# Tuning a minibinder against a PQQ-dependent sugar dehydrogenase

The target is the PQQ-dependent sugar dehydrogenase of Spirosoma telluris, or possibly one domain of it.

Target sequence: MNRPTDIAALSLNEFLISQTDGKIQLIRNGVVQLTPFLTISSKINDPTWEGIFGITLHPDYVTNGYLYVHYCRSGDRASVYARYTRKTLNPDQADPTSELIILTIPYTNPLGAHRSGRIGFGPDGYLYITTGDSSPGLVGSIGDPDKLARIYKPLTEKYFELM

Starting binder: MLTFEEVKRLIRESGDVRISLTPDGYLFLMVEFVDPDGTPVYIVFEFNIDDPDDFRIYEFPVDR

Co-folded model of the target and the binder:
């Protein structure tokens, strides 16, 4: 397996692992499936240290098939947070053409230079993003957390602890 | 095969743990460690949060 970065649980014995080479692998009963769940390697700047750094599923993933990915983009090295949609007719794969970018942090921004951040949904239905050196977070709109994300500094640990 | 006590030790010694929980209570932890020959290995622990003695371990060597 290439360098794993994050995990998203699907069910008993079934989970996703993100990798620096721009793949998300599906593991079922301890077996890495032959076809990756998602491949975005063409968007990755440097697979050695840059790639997919985070994955999380929408709370209603079973119904809507939404997953959220943090990756380092080719060309400008920006930190990109994007939604992808699981294929309707093949639920073992996400559609790479379904990308919806929800947040881009330029490489020159200190928030974009950190690869140690987390991504996840809180109990309020908002998508939370933490970085090693965050500015105050953005509050998502009520009823549509896919459009906004909250960014929290490590020194605002209250939200990090809730995640 | 790792024992649950070895699992707890590896988690305590790790600097980075990734966590995911299913709605029906299956907790997954991904932990990195380095085996004796210097190869990074990722371990995924899966257990029921109501019965931690009932768990599975998946081991993924990292390609060099």
């Amino acid at each position: 397996m290439n360098r794993p970065t994050d995990i998203a649980a699907l069910s008993l014995n079934e989970f996703l692992i993100s990798q620096t080479d721009g793949k998300i692998q599906l593991i079922r009963n301890g077996v890495v499936q032959l076809t990756p769940f998602l491949t975005i390697s063409s968007k990755i700047n440097d697979p050695t240290w840059e790639g997919i750094f985070g994955i999380t599923l929408h709370p209603d993933y079973v119904t809507n098939g939404y997953l959220y990915v943090h990756y380092c983009r080719s060309g400008d090295r920006a930190s990109v947070y994007a939604r992808y949609t699981r294929k309707t007719l093949n639920p073992d794969q996400a559609d790479p053409t379904s990308e919806l970018i929800i947040l881009t942090i330029p490489y020159t921004n200190p928030l974009g230079a950190h690869r140690s951040g987390r991504i996840g949904f809180g109990p309020d239905g908002y998508l939370y993003i933490t970085t090693g050196d965050s500015s105050p977070g953005l509050v998502g709109s009520i009823g549509d957390p896919d459009k906004l994300a909250r960014i929290y500094k490590p020194l605002t640990e209250k939200y990090f602890e809730l995640m | 095969m790792l024992t649950f006590e070895e699992v707890k030790r590896l988690i305590r010694e790790s600097g980075d743990v990734r966590i995911s929980l299913t709605p029906d209570g299956y907790l997954f932890l991904m932990v990195e460690f380095v085996d004796p020959d210097g190869t990074p290995v990722y371990i995924v622990f899966e257990f029921n949060i109501d019965d931690p003695d009932d768990f599975r371990i998946y081991e993924f060597p990292v390609d060099r």

Every structure and every effect on binding described here is predicted by computation, not measured.

## Step 1

The binder takes phenylalanine in place of Tyr42, which rests on the target's Pro4, and lysine in place of Ile49, a loop residue with no steady partner. The pair is predicted to be helpful and is kept. Phe42 covers the target's Arg3 as well as Pro4, and binder Glu32 gains a salt bridge to Arg3. Lys49 finds no stable contact, so Phe42 is the likelier contributor, though the two are not separated.

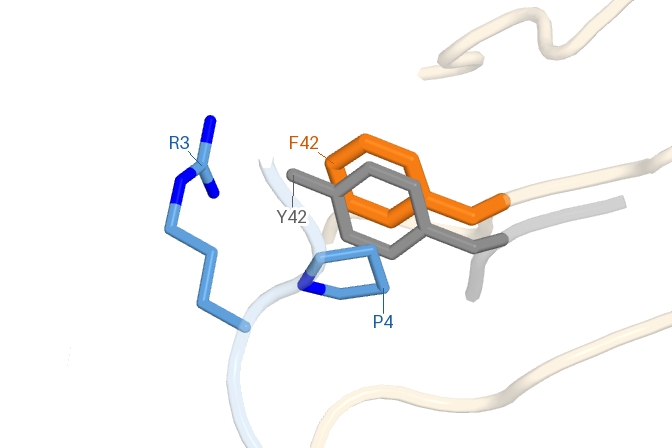
Phenylalanine (orange) in place of Tyr42 (gray), with target Arg3 and Pro4 in blue. These views use one predicted model apiece and draw its polar contacts as dashes; some don't hold up in repeat predictions, and the text doesn't count them.

## Step 2

Next comes glutamate in place of Ile19, a first-strand residue with no lasting hold on the target. This is predicted to be helpful and joins the best design so far. Glu19 lies against the target's Leu155 and hydrogen-bonds to Thr156, so the longer, polar side chain probably supplies a new attachment to that helix.

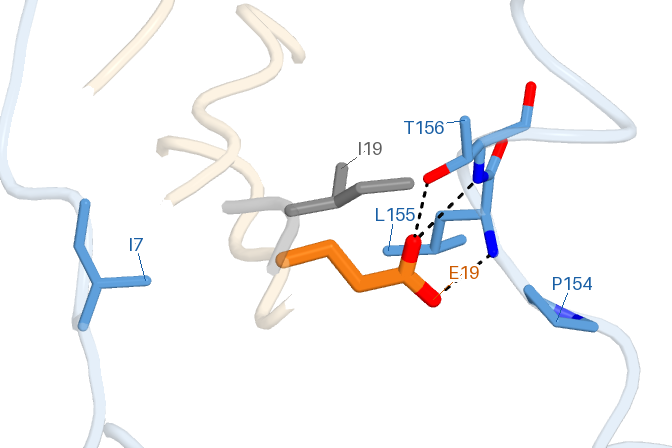
Glutamate in place of Ile19, with target Ile7, Pro154, Leu155 and Thr156.

## Step 3

Glutamine goes in place of Phe28, whose ring sits on the target's Ile7, Ala9 and Phe15. The mutation is predicted to be very harmful and is dropped. Gln28 hydrogen-bonds to the backbone of target Ser11 but loses Ile7. In these particular surroundings, the polar bond apparently does not repay the lost hydrophobic packing.

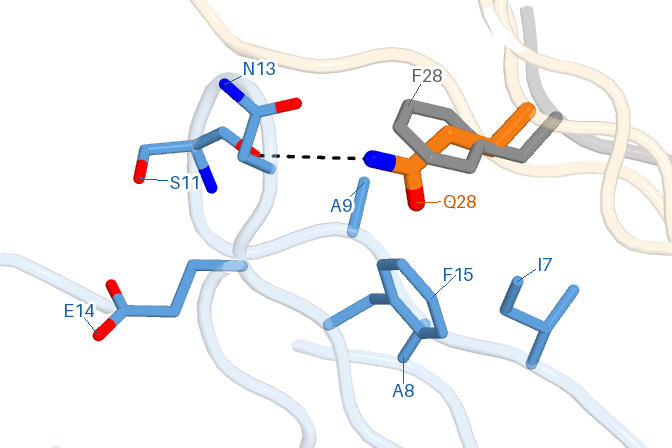
Glutamine in place of Phe28, with target Ile7, Ala9, Ser11 and Phe15.

## Step 4

On the second strand, leucine goes in place of Met30, which runs along the target from Pro4 to Ile7. The swap is predicted to be harmless but no gain, so methionine stays. Leu30 trades target Thr5 for Ile17, suggesting that either sizeable hydrophobic side chain can fill this spot.

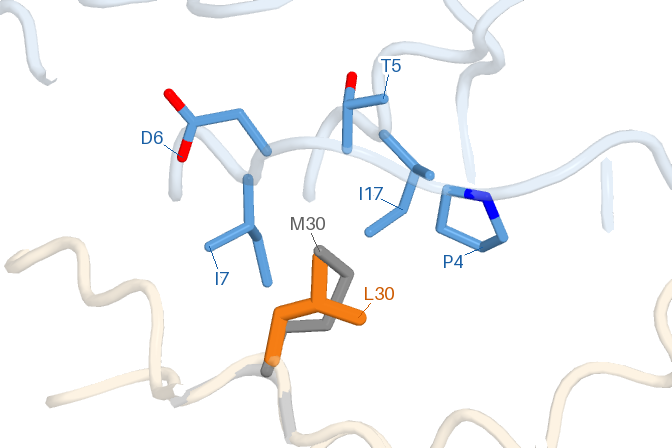
Leucine in place of Met30, with target Pro4 through Ile7 and Ile17.

## Step 5

This step puts glutamine in place of Arg18, phenylalanine in place of Leu27 and arginine in place of Val62. Arg18 forms a salt bridge with target Asp6 and bonds to the backbone of Thr5 and Phe53, despite the target's Arg118 nearby. Leu27 touches target Tyr159, and Val62 touches target Arg3.

The combination is predicted to be very harmful and is discarded. Gln18 bonds to Arg118 but loses the salt bridge and both backbone bonds, Phe27 stays on Tyr159, and Arg62 brings positive charge beside Arg3. Lost anchoring and new repulsion could both contribute.

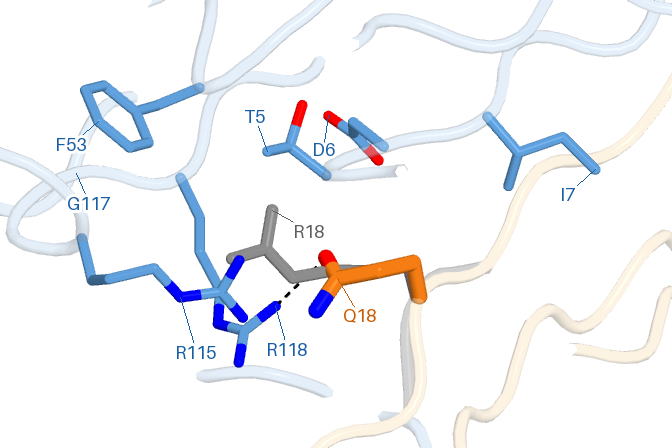
Glutamine in place of Arg18, with target Thr5, Asp6, Phe53 and Arg118.

## Step 6

Methionine is tried in place of Phe47, which leans from the third strand onto the target's Tyr159, Phe160 and Met163. It is predicted to be harmless, without earning a place. Met47 holds none of those contacts steadily, so the ring's packing there seems dispensable.

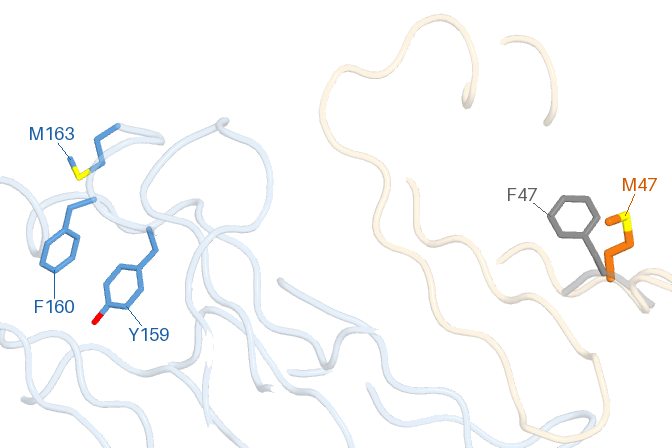
Methionine in place of Phe47, with target Tyr159, Phe160 and Met163.

## Step 7

Here the mutation is glutamate in place of Pro23, a loop residue touching the target's Val62. It is predicted to be harmful, and proline remains. Glu23 only grazes target Pro59, and binder Thr22 loses target Leu10. Proline's rigidity may help shape the turn between the first two strands.

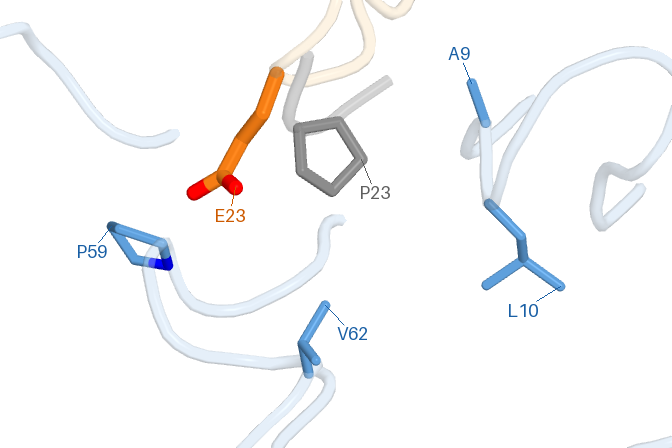
Glutamate in place of Pro23, with target Ala9, Leu10, Pro59 and Val62.

## Step 8

Aspartate in place of Glu46 comes with phenylalanine in place of Tyr58. Both old residues hydrogen-bond to the target's Asn13; Glu46 also lies on target Leu12, and Tyr58 on target Phe15 and Gly30. Together the mutations are predicted to be harmful and are set aside. Both bonds vanish, Asp46 hardly reaches Leu12, and Phe58 keeps only Gly30. One possible cost is a carboxylate left near the interface without a partner.

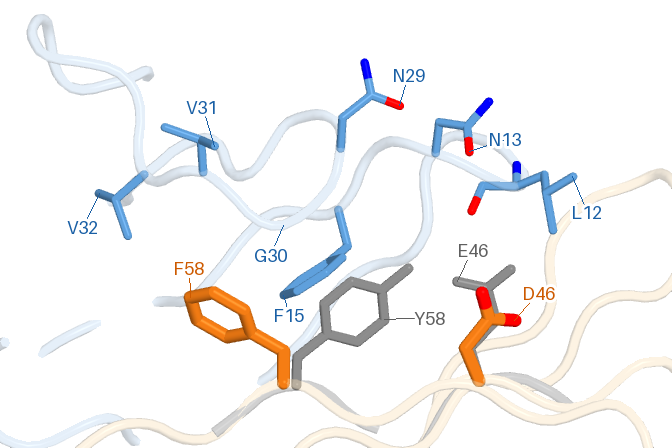
Aspartate in place of Glu46 and phenylalanine in place of Tyr58, with target Leu12, Asn13, Phe15 and Gly30.

## Step 9

The binder receives leucine in place of Phe4, valine in place of Leu29 and arginine in place of Glu32. On the target, the old phenylalanine contacts Phe160 and Met163, the leucine brushes Thr156 and Phe160, and the glutamate pairs with Arg3. The set is predicted to be harmless, and the best design so far stands. Leu4 disengages, Val29 settles on Thr156, and Arg32 gives up the salt bridge for a bond to the backbone of target Pro4. Gains and losses may simply cancel.

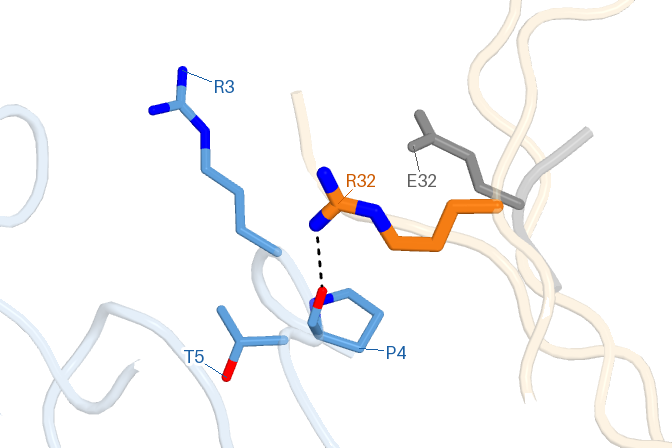
Arginine in place of Glu32, with target Arg3, Pro4 and Thr5.

## Step 10

This step combines leucine in place of Met30, serine in place of Glu46 and phenylalanine in place of Tyr58. Met30 lies along target Pro4 to Ile7, while the other two hydrogen-bond to target Asn13. The trio is predicted to be helpful and is carried forward.

Leu30 reaches target Ile17, Ser46 has no steady contact, and Phe58 nestles against target Phe15, Ile27 and Gly30. Farther away, binder Arg12 pairs with target Glu157, and binder Glu19 takes over from Asp16 in pairing with target Arg118. The two bonds to Asn13 thus look expendable. Neutral serine may be easier to accommodate than the aspartate of step 8, but Leu30 also differs between those designs.

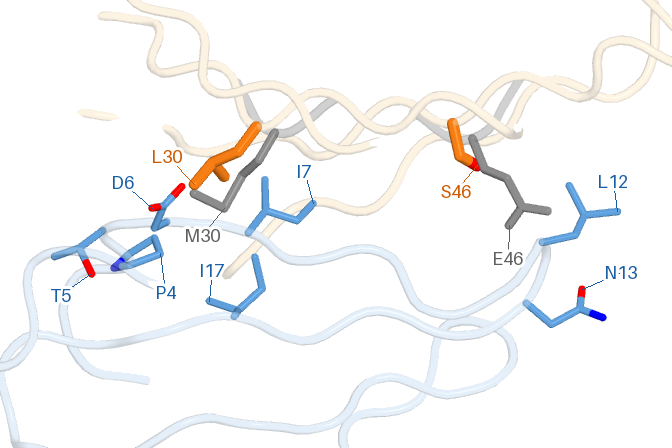
Leucine in place of Met30 and serine in place of Glu46, with target Asp6, Ile7, Leu12, Asn13 and Ile17.

## Step 11

The second strand takes aspartate in place of Tyr26, alanine in place of Phe28 and methionine in place of Leu30. On the target, the tyrosine touches Leu12, the phenylalanine spans a patch including Ile7, Ala9 and Phe15, and the leucine meets Asp6, Ile7 and Ile17. All this is predicted to be harmless, but is not adopted. Asp26 stays on Leu12, Ala28 retains only Phe15, and Met30 adds target Pro4 and Thr5. Neither ring seems essential here, perhaps because methionine compensates.

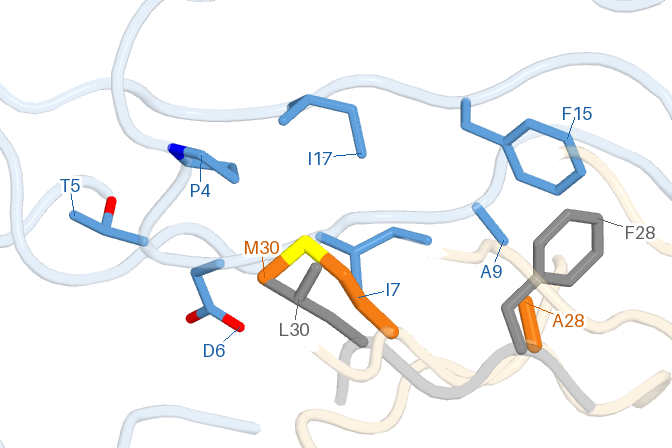
Methionine in place of Leu30 and alanine in place of Phe28, with target Pro4, Ile7, Ala9, Phe15 and Ile17.

## Step 12

Aspartate goes in place of Gly15, glutamate in place of Leu21 and valine in place of Leu27. Gly15 has no regular partner, both leucines touch target Tyr159, and Leu27 also meets target Thr156. Predicted to be harmful, the mutations are left behind. Asp15 stays unengaged, Glu21 hydrogen-bonds to Tyr159, and Val27 loses Thr156 and a backbone bond to Tyr159. Poorer packing on this helix may be responsible, along with lost salt bridges to target Glu157 and Arg118.

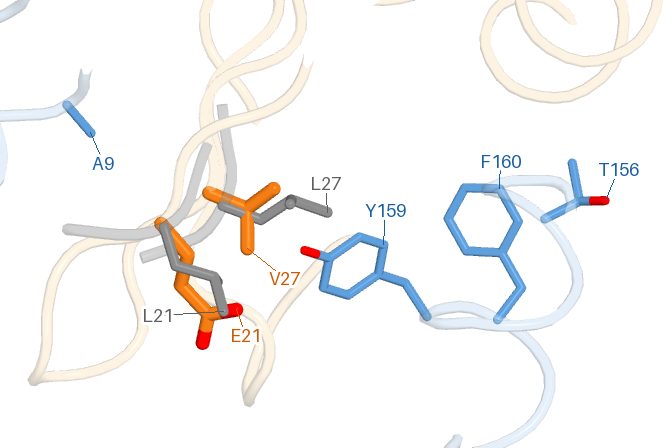
Valine in place of Leu27 and glutamate in place of Leu21, with target Ala9, Thr156, Tyr159 and Phe160.

## Step 13

Now come leucine in place of Phe4, valine in place of Tyr26 and glutamine in place of Phe28. The old rings touch, respectively, the target's Met163, its Leu12, and its patch around Ile7, Ala9 and Phe15. This set is predicted to be helpful and gives the new best design so far.

Leu4 keeps Met163, Val26 covers target Ser11 and Leu12, and Gln28 bonds to the Ser11 backbone. The binder's helix also engages target Phe160 through Lys8, Ile11 and Arg12. The same glutamine fares badly in step 3, so its effect seems to depend on context. A smaller neighbor at position 26 might make room for it, but no mutation is isolated here.

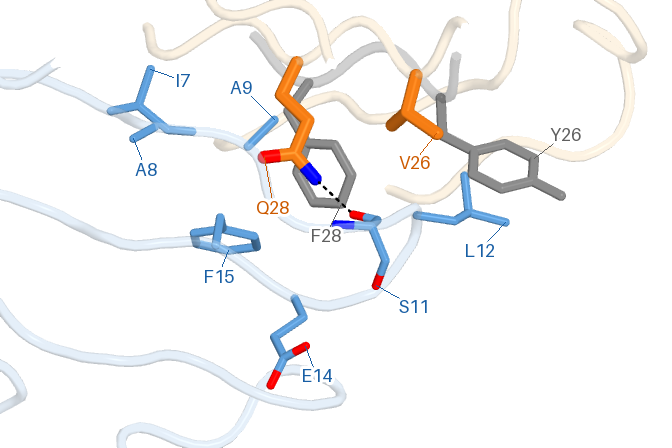
Glutamine in place of Phe28 and valine in place of Tyr26, with target Ala9, Ser11, Leu12 and Phe15.

## Step 14

The mutations are aspartate in place of Gly15 and glutamate in place of both Leu21 and Pro52. Gly15 is still unengaged, Leu21 now just skims target Tyr152 and Leu155, and Pro52 rests on target Leu162 and Met163. The changes are predicted to be harmless and are not retained. Glu21 grazes target Ala9, and the other two hold nothing steadily. This casts suspicion on Val27 in step 12, although the surrounding sequence has changed.

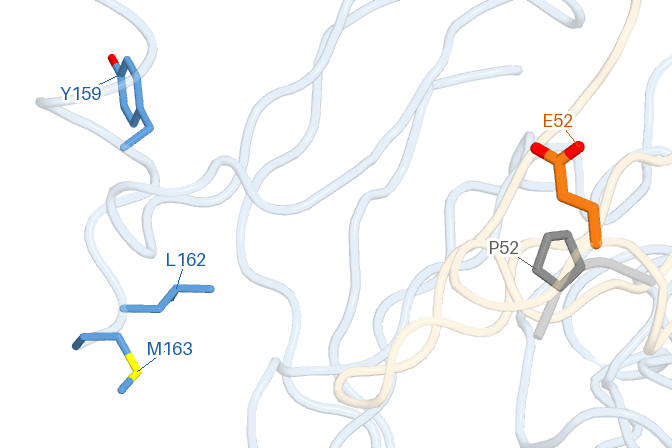
Glutamate in place of Pro52, with target Tyr159, Leu162 and Met163.

## Step 15

Arginine goes in place of Thr39, a third-strand residue without a steady target contact. It is predicted to be harmless, and threonine stays. Arg39 finds no partner either, which probably explains the indifference.

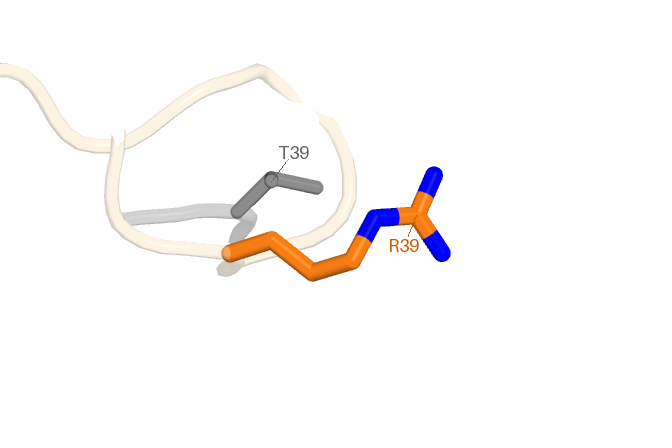
Arginine in place of Thr39, with no target residue near enough to draw.

## Step 16

Threonine is tried in place of Leu30, which sits against the target's Asp6, Ile7 and Ile17. This single mutation is predicted to be very harmful and is rejected. The binder can no longer be placed reliably, so there are no new contacts to read. Since leucine and methionine both serve, threonine is probably too short and polar for the site.

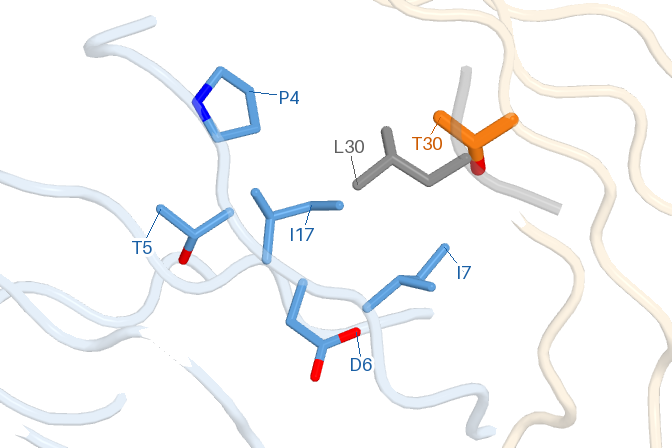
Threonine in place of Leu30, overlaid on the earlier design's pose, with target Asp6, Ile7 and Ile17.

## Step 17

The binder takes glutamate in place of Lys8, asparagine in place of Ser20 and glutamine in place of Ser46. Each old residue now hydrogen-bonds to the target's backbone, at Phe160, Ala9 and Leu12 respectively, and Ser20 also fits against target Ile7 and Ala8. The result is predicted to be very harmful, and none of the three is kept. No trustworthy arrangement of the complex emerges, so contacts cannot settle the cause. Crowding where the serines were is plausible, as is the charge reversal at position 8.

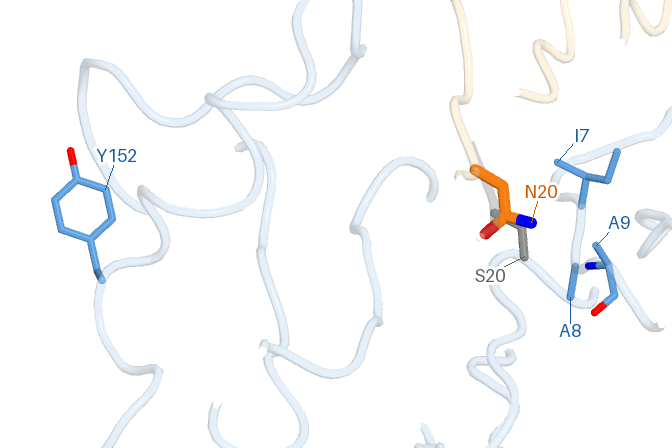
Asparagine in place of Ser20, with target Ile7, Ala8, Ala9 and Tyr152.

## What this target wants from a binder

The best design overall comes from step 13 and is predicted to be far better than the start. It carries Leu4, Glu19, Val26, Gln28, Leu30, Phe42, Ser46, Lys49 and Phe58.

Final binder: MLTLEEVKRLIRESGDVRESLTPDGVLQLLVEFVDPDGTPVFIVFSFNKDDPDDFRIFEFPVDR

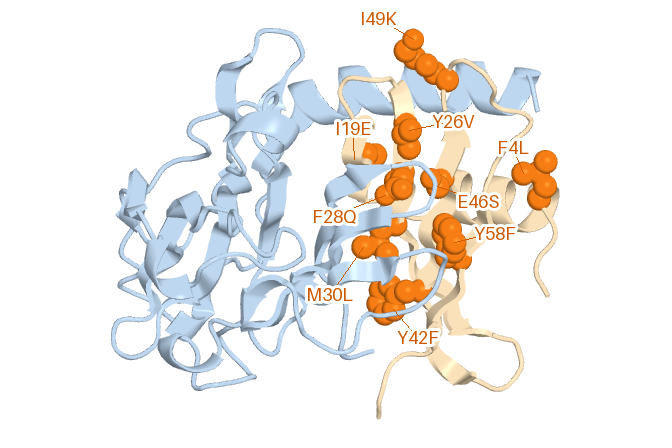
The final complex, with the target pale blue, the binder pale orange and side chains that differ from the start as orange spheres.

The predictions favor a sheet that covers the target's hydrophobic surface around Ile7, Phe15 and Ile17. Binder position 30 is the clearest case, taking leucine or methionine but not threonine. Phenylalanines at 42, 58 and 60 extend that cover, though their separate contributions are untested. Position 28 depends on its setting, with glutamine favored only alongside other mutations.

Among polar residues, the best evidence supports Glu19, which ends up paired with target Arg118. The predictions also favor keeping Arg18 opposite target Asp6, small serines at 20 and 46, and Lys8 and Leu27 against the target's helical stretch from Tyr152 to Phe160, though all of these are inferred from grouped mutations. Pro23 is best left in its turn, while positions 4, 39, 47 and 52 tolerate the changes tried.

The modelled results argue against a short polar residue at binder position 30 and, more tentatively, against aspartate at 46, extra bulk at either serine, and a positive charge at 62 beside the target's Arg3.